# A nanobody against a RelE/ParE toxin, one variant at a time

The starting design is a nanobody that lays all three CDR loops against a bacterial RelE/ParE family toxin from a type II toxin-antitoxin system.

Target: MAYKIEWDIRAYRELKEINNKDAVRILNAVNKLYKQPYVSGEPLEGKFKGKYRMRVGDYRVIYWVKEDEKTVYIISVGHRKDIYR

Starting nanobody: EVQLVESGGGLVEAGGSLRLSCVASGLIHNLLVMAWFRQVPGQEREFVSHIILILGITYYADSVKGRFTISRDNAKNAMYLQMNELKPDDTAVYYCAATEEVPDNMEKPSNWSFWGQGTQVTVSS

Numbering runs sequentially along each chain rather than by an antibody scheme. Every structure and every effect on binding here is computed, not measured.

In CDR1, His29 rests on target Lys4, and Leu32 on target Leu27 and Asn31. In CDR2, Ile54, Leu55 and Ile57 cover target Trp7, Tyr12, Leu15, Asn20 and Leu27. In CDR3, Glu101 and Val102 meet target Asn28 and Val24. Hydrogen bonds involving the backbone link binder Asn30 and Glu100 to Asn31, Ile54 to Tyr12, and Val102 to Asn28.

Each variant is compared with the parent, the best design so far.

## N30Y/I52L/L55K

Could N30Y/I52L/L55K cost the binder some of its grip? Yes, the predicted grip loosens sharply, and no reliable pose emerges. Lysine puts a charge where Leu55 lay against target Leu15 and Leu27, a plausible problem. Tyrosine also adds bulk at position 30, and Ile52 only grazed the target, so blame is hard to assign.

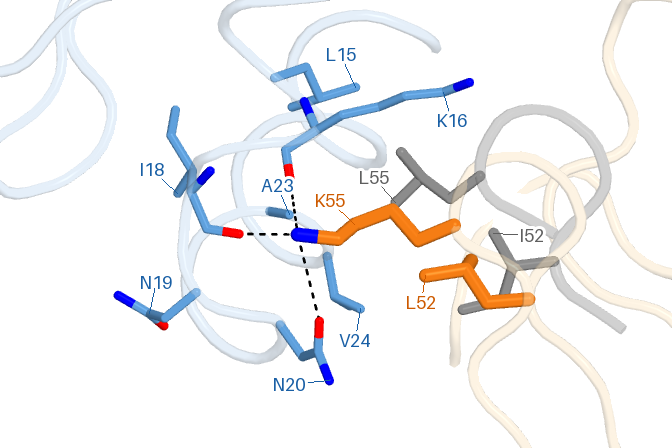
L55K and I52L near target Leu15, Ala23 and Val24, with old side chains gray, new ones orange and target residues blue. In every panel, a dashed line is a polar contact in that particular model; some don't hold up in repeat predictions, and the text doesn't count them.

## H29S/V102I

With H29S/V102I, is binding tightened or loosened? Neither, by the prediction, so the parent stays. Serine gives up the contact with target Lys4, while Ile102 keeps valine's contacts and reaches target Leu27 too. The effects may cancel, or both may be small.

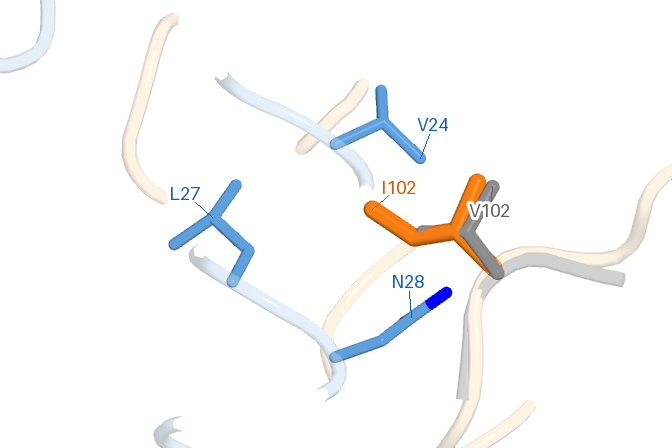
V102I beside target Val24, Leu27 and Asn28.

## H29S/I54M/P109V

How does H29S/I54M/P109V change binding? It boosts predicted binding, and this variant becomes the parent. Met54 keeps target Trp7 and Tyr12, hydrogen bond included, and trades Leu27 for Leu15. Its flexible chain may fit these aromatics better than branched isoleucine does. Ser29 only brushes target Lys4 and position 109 has no lasting contact, but none of the three is isolated.

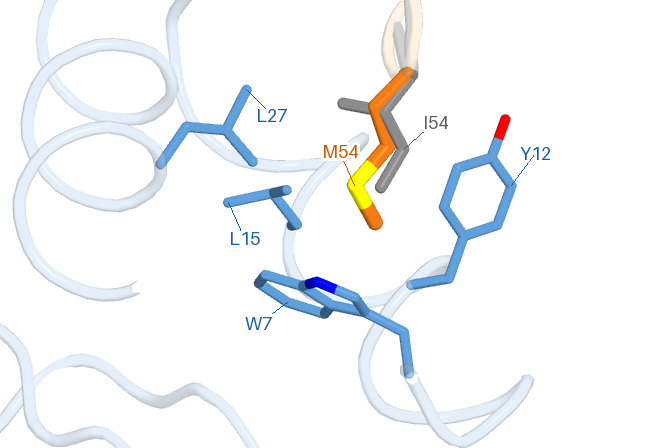
I54M among target Trp7, Tyr12, Leu15 and Leu27.

## L55I/E101A

Could L55I/E101A weaken the binder's hold? Yes, the modelled hold slackens, and both changes are dropped. Ile55 still meets target Leu15 and Leu27, whereas Ala101 largely loses glutamate's packing on target Asn28. Either that loss or isoleucine's different shape could be responsible.

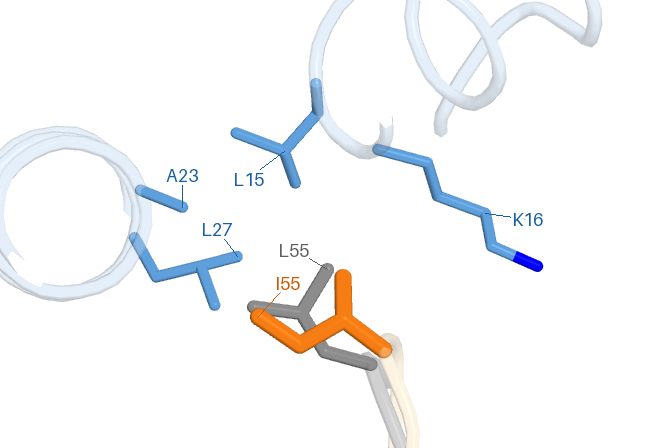
L55I beside target Leu15, Ala23 and Leu27.

## L32T/V102L

Does L32T/V102L tighten or loosen binding? It is predicted to loosen it, so the parent stands. The parent's Leu32 spans target Leu27, Asn28 and Asn31; threonine packs only on Leu27, though it hydrogen-bonds to Asn31. Leu102 leaves target Val24 and swaps its hydrogen bond to Asn28 for packing. Binder Asn30 and Glu100 lose their bonds to Asn31, and new ones from Asn30 to the backbone of target Tyr3 and Ile5 apparently don't compensate.

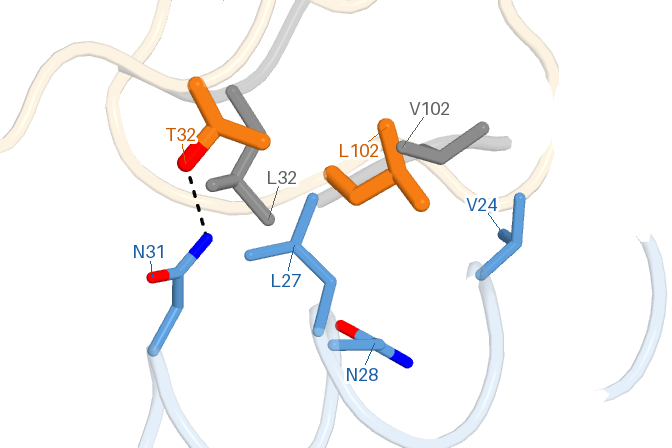
L32T and V102L with target Val24, Leu27, Asn28 and Asn31.

## L32G/I57T

What does L32G/I57T do to binding? It erodes computed binding and is set aside. Glycine has no side chain to replace leucine's packing, and hardly reaches target Asn31. Thr57 hydrogen-bonds to target Asn20 instead of packing on it, while binder Met54 loses its bond to Tyr12. The gap at position 32 seems the likelier cause.

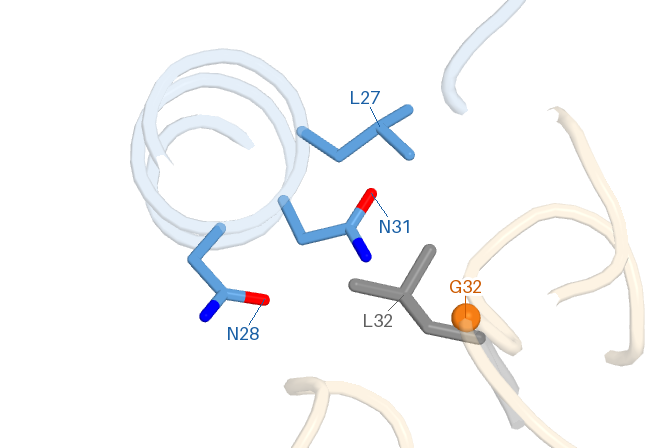
L32G opposite target Leu27, Asn28 and Asn31.

## I57L/V102L

Could I57L/V102L cost the binder some grip? No, the predicted grip stays about as before, and so does the parent. Leu57 rests on target Asn20 as isoleucine did. Leu102 again leaves target Val24 for Asn28, which suggests that L32T was the trouble in L32T/V102L.

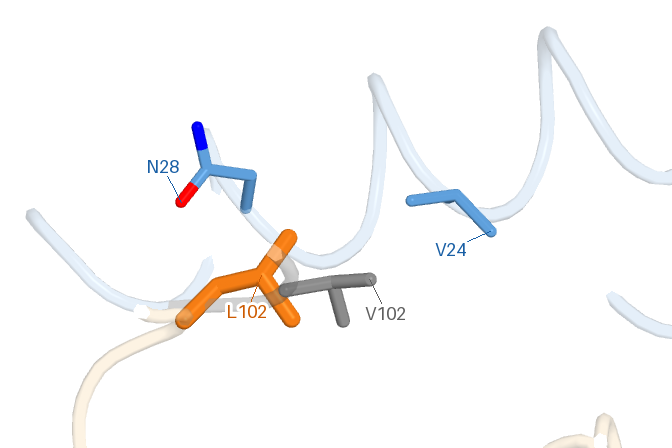
V102L beside target Val24 and Asn28.

## L32F/I57K

With L32F/I57K, is binding tighter or looser? Much looser, according to the model, which cannot place the variant with confidence. A rigid ring may not fit where Leu32 meets the target helix, and lysine adds a charge where Ile57 touched target Asn20. Neither change is kept.

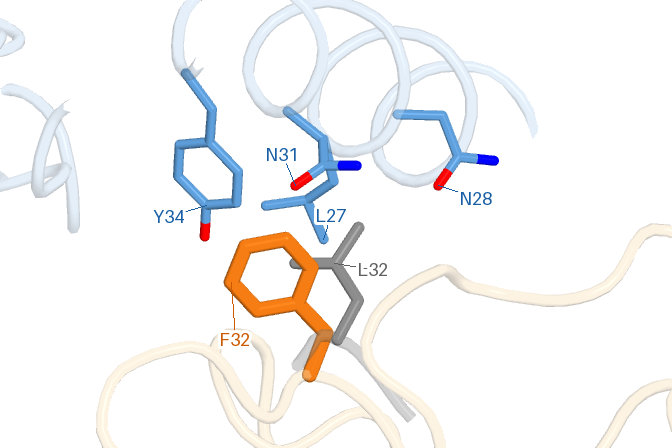
L32F near target Leu27, Asn28, Asn31 and Tyr34.

## L32F/L55F

How does L32F/L55F affect binding? Predicted binding falls steeply, no dependable pose appears, and the parent remains. Both leucines packed on target Leu27. Their replacements are still hydrophobic, so size or shape is the likely obstacle.

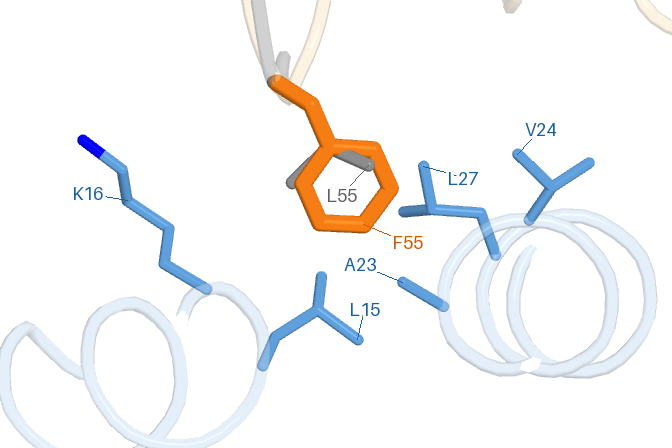
L55F laid onto the earlier design's pose, near target Leu15, Ala23 and Leu27.

## L32M/V102L

Could L32M/V102L loosen the grip? No, the computed grip is about the same, leaving the parent in place. Met32 gives up target Asn31 but keeps Leu27 and Asn28, while Leu102 packs on and hydrogen-bonds to Asn28. This variant differs from L32T/V102L only at position 32, where a longer, nonpolar chain appears to serve better than a short, polar one.

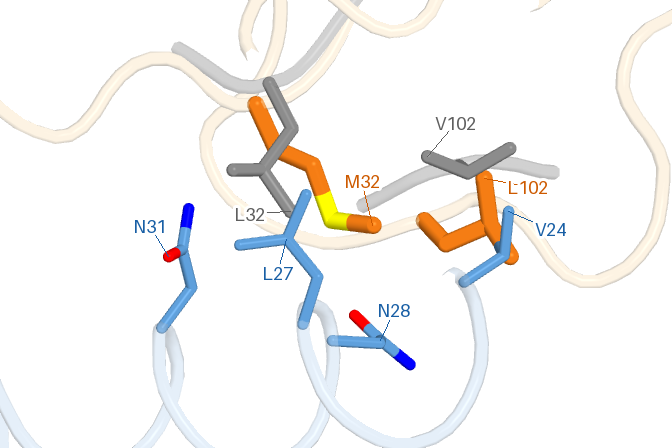
L32M and V102L with target Val24, Leu27, Asn28 and Asn31.

## L32E/E100R/V102I

Is binding tightened or loosened by L32E/E100R/V102I? Greatly loosened in the prediction, with no trustworthy pose, so the variant is discarded. Glutamate brings a charge to Leu32's place against target Leu27, and arginine reverses the charge of a residue that bonded to target Asn31. These are likelier culprits than V102I, which seemed harmless earlier.

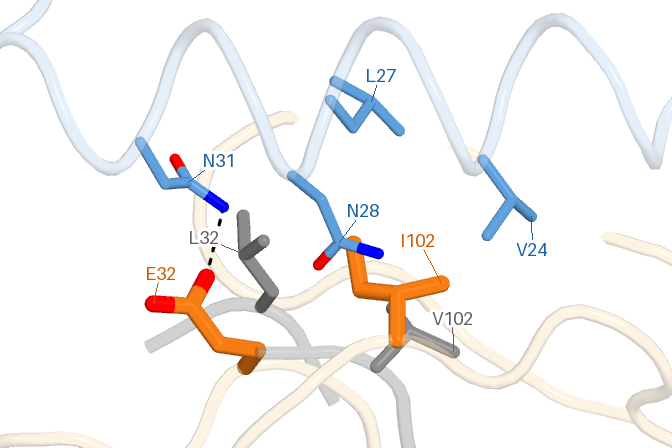
V102I and L32E near target Val24, Leu27, Asn28 and Asn31.

## L32H/I57F/V102P

What happens to binding with L32H/I57F/V102P? Modelled binding drops sharply, no convincing pose is found, and the parent holds. Histidine puts another ring at position 32, and phenylalanine adds bulk by target Asn20. Proline, lacking a backbone NH, could disrupt the bond from position 102 to target Asn28. Any of them might be enough.

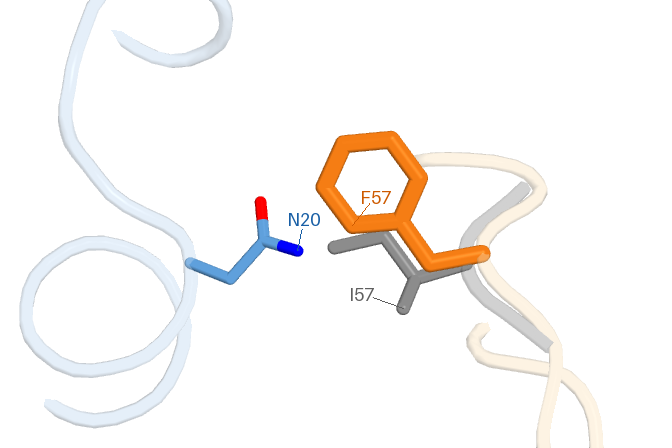
I57F laid onto the earlier design's pose, beside target Asn20.

## T99A/W112Y

Could T99A/W112Y cost the binder some of its hold? No, the predicted hold tightens, making this the new parent. Neither CDR3 position touches the target steadily, before or after, and binder Met54 merely shifts from target Leu15 to Leu27. The contacts don't explain the gain; the smaller side chains may help the loop settle.

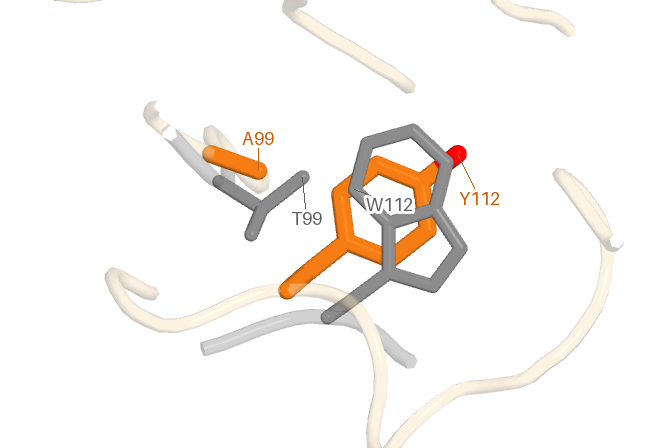
T99A and W112Y, with no target residue close enough to draw.

## M54L/V109P/Y112W

With M54L/V109P/Y112W, is binding tightened or loosened? Loosened, as computed, so the parent is kept. Leu54 packs on target Trp7, Tyr12 and Leu27 as methionine did, but loses the hydrogen bond to Tyr12. That may matter, although the two CDR3 reversions, which make no steady contact, could also contribute.

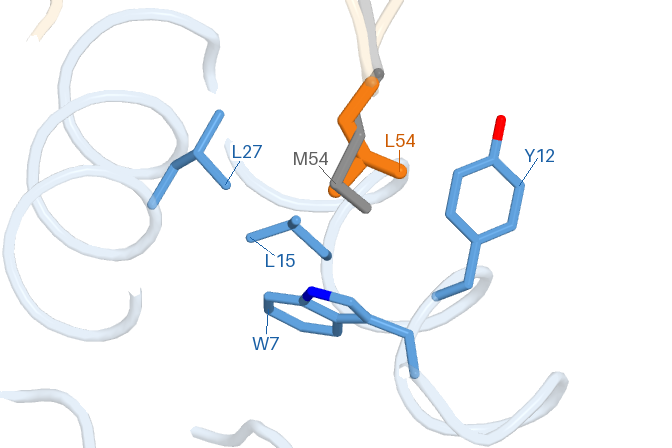
M54L among target Trp7, Tyr12, Leu15 and Leu27.

## I57T/E101D

How does I57T/E101D change binding? It leaves predicted binding much as it is, and is not carried forward. Thr57 both packs on and hydrogen-bonds to target Asn20, while the shorter Asp101 only skims target Asn28. Threonine looks tolerable here, which points further toward glycine as the problem in L32G/I57T.

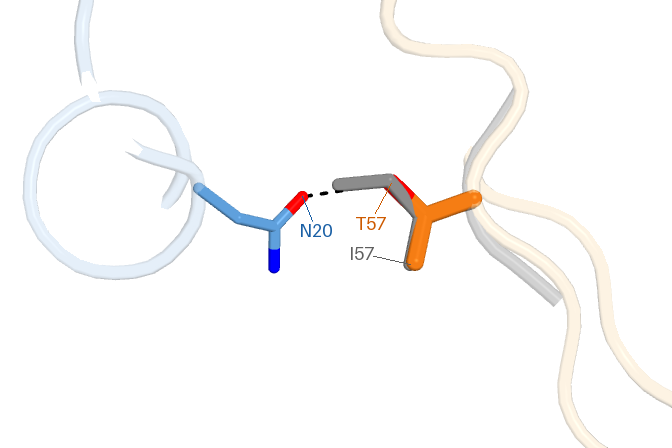
I57T beside target Asn20.

## N30L/V102I

Could N30L/V102I weaken the grip? No, the modelled grip tightens, and this variant becomes the parent. Leu30 keeps the backbone hydrogen bond to target Asn31 and the packing on Tyr34 that asparagine has in the previous parent, and adds target Ile5. Ile102 again adds target Leu27. Both extend hydrophobic contact; since V102I brought no gain alongside H29S, N30L may contribute more, though it is never tested alone.

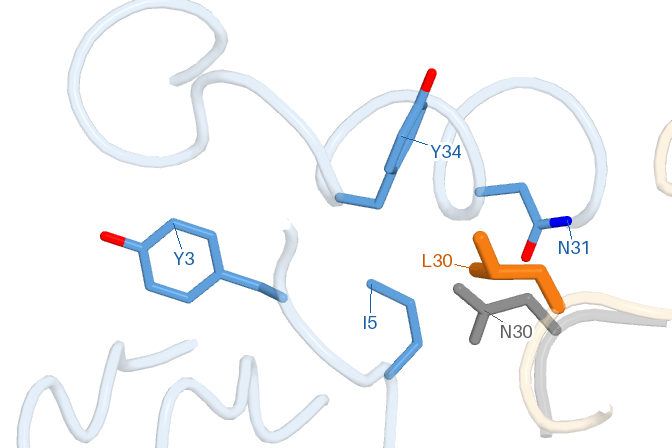
N30L among target Tyr3, Ile5, Asn31 and Tyr34.

## What this target wants

The best design carries H29S/N30L/I54M/T99A/V102I/P109V/W112Y. Its predicted binding is far better than the starting design's, with moderate confidence in the modelled interface.

Final nanobody: EVQLVESGGGLVEAGGSLRLSCVASGLISLLLVMAWFRQVPGQEREFVSHIILMLGITYYADSVKGRFTISRDNAKNAMYLQMNELKPDDTAVYYCAAAEEIPDNMEKVSNYSFWGQGTQVTVSS

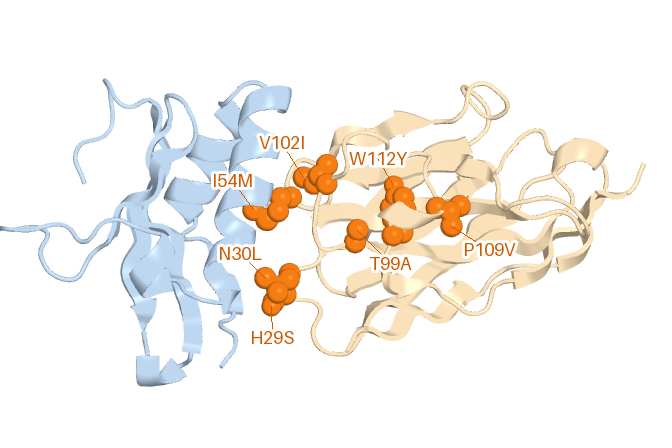
The final complex, with the target pale blue, the binder pale orange and side chains that differ from the start as orange spheres.

The predictions favor medium-sized, nonpolar side chains gathered around target Leu27, which binder positions 32, 54, 55 and 102 all touch. Position 32 does best with leucine or methionine. Methionine suits position 54, against target Trp7 and Tyr12, and leucine suits 55, against target Leu15 and Ala23. Isoleucine at 102 also covers target Val24, though valine and leucine seem workable.

Toward the edges, the predictions favor leucine at binder position 30, reaching target Ile5 and Tyr34, and accept isoleucine, leucine or threonine at 57, beside target Asn20. The best design also keeps the backbone hydrogen bonds from positions 30 and 100 to target Asn31, from 54 to Tyr12, and from 102 to Asn28. CDR3 residues away from the interface may matter too.

The predictions argue against shrinking position 32, and against rings or charges at 32, 55 or 57. Every variant with such a ring or charge loses its pose, although each also carries other changes.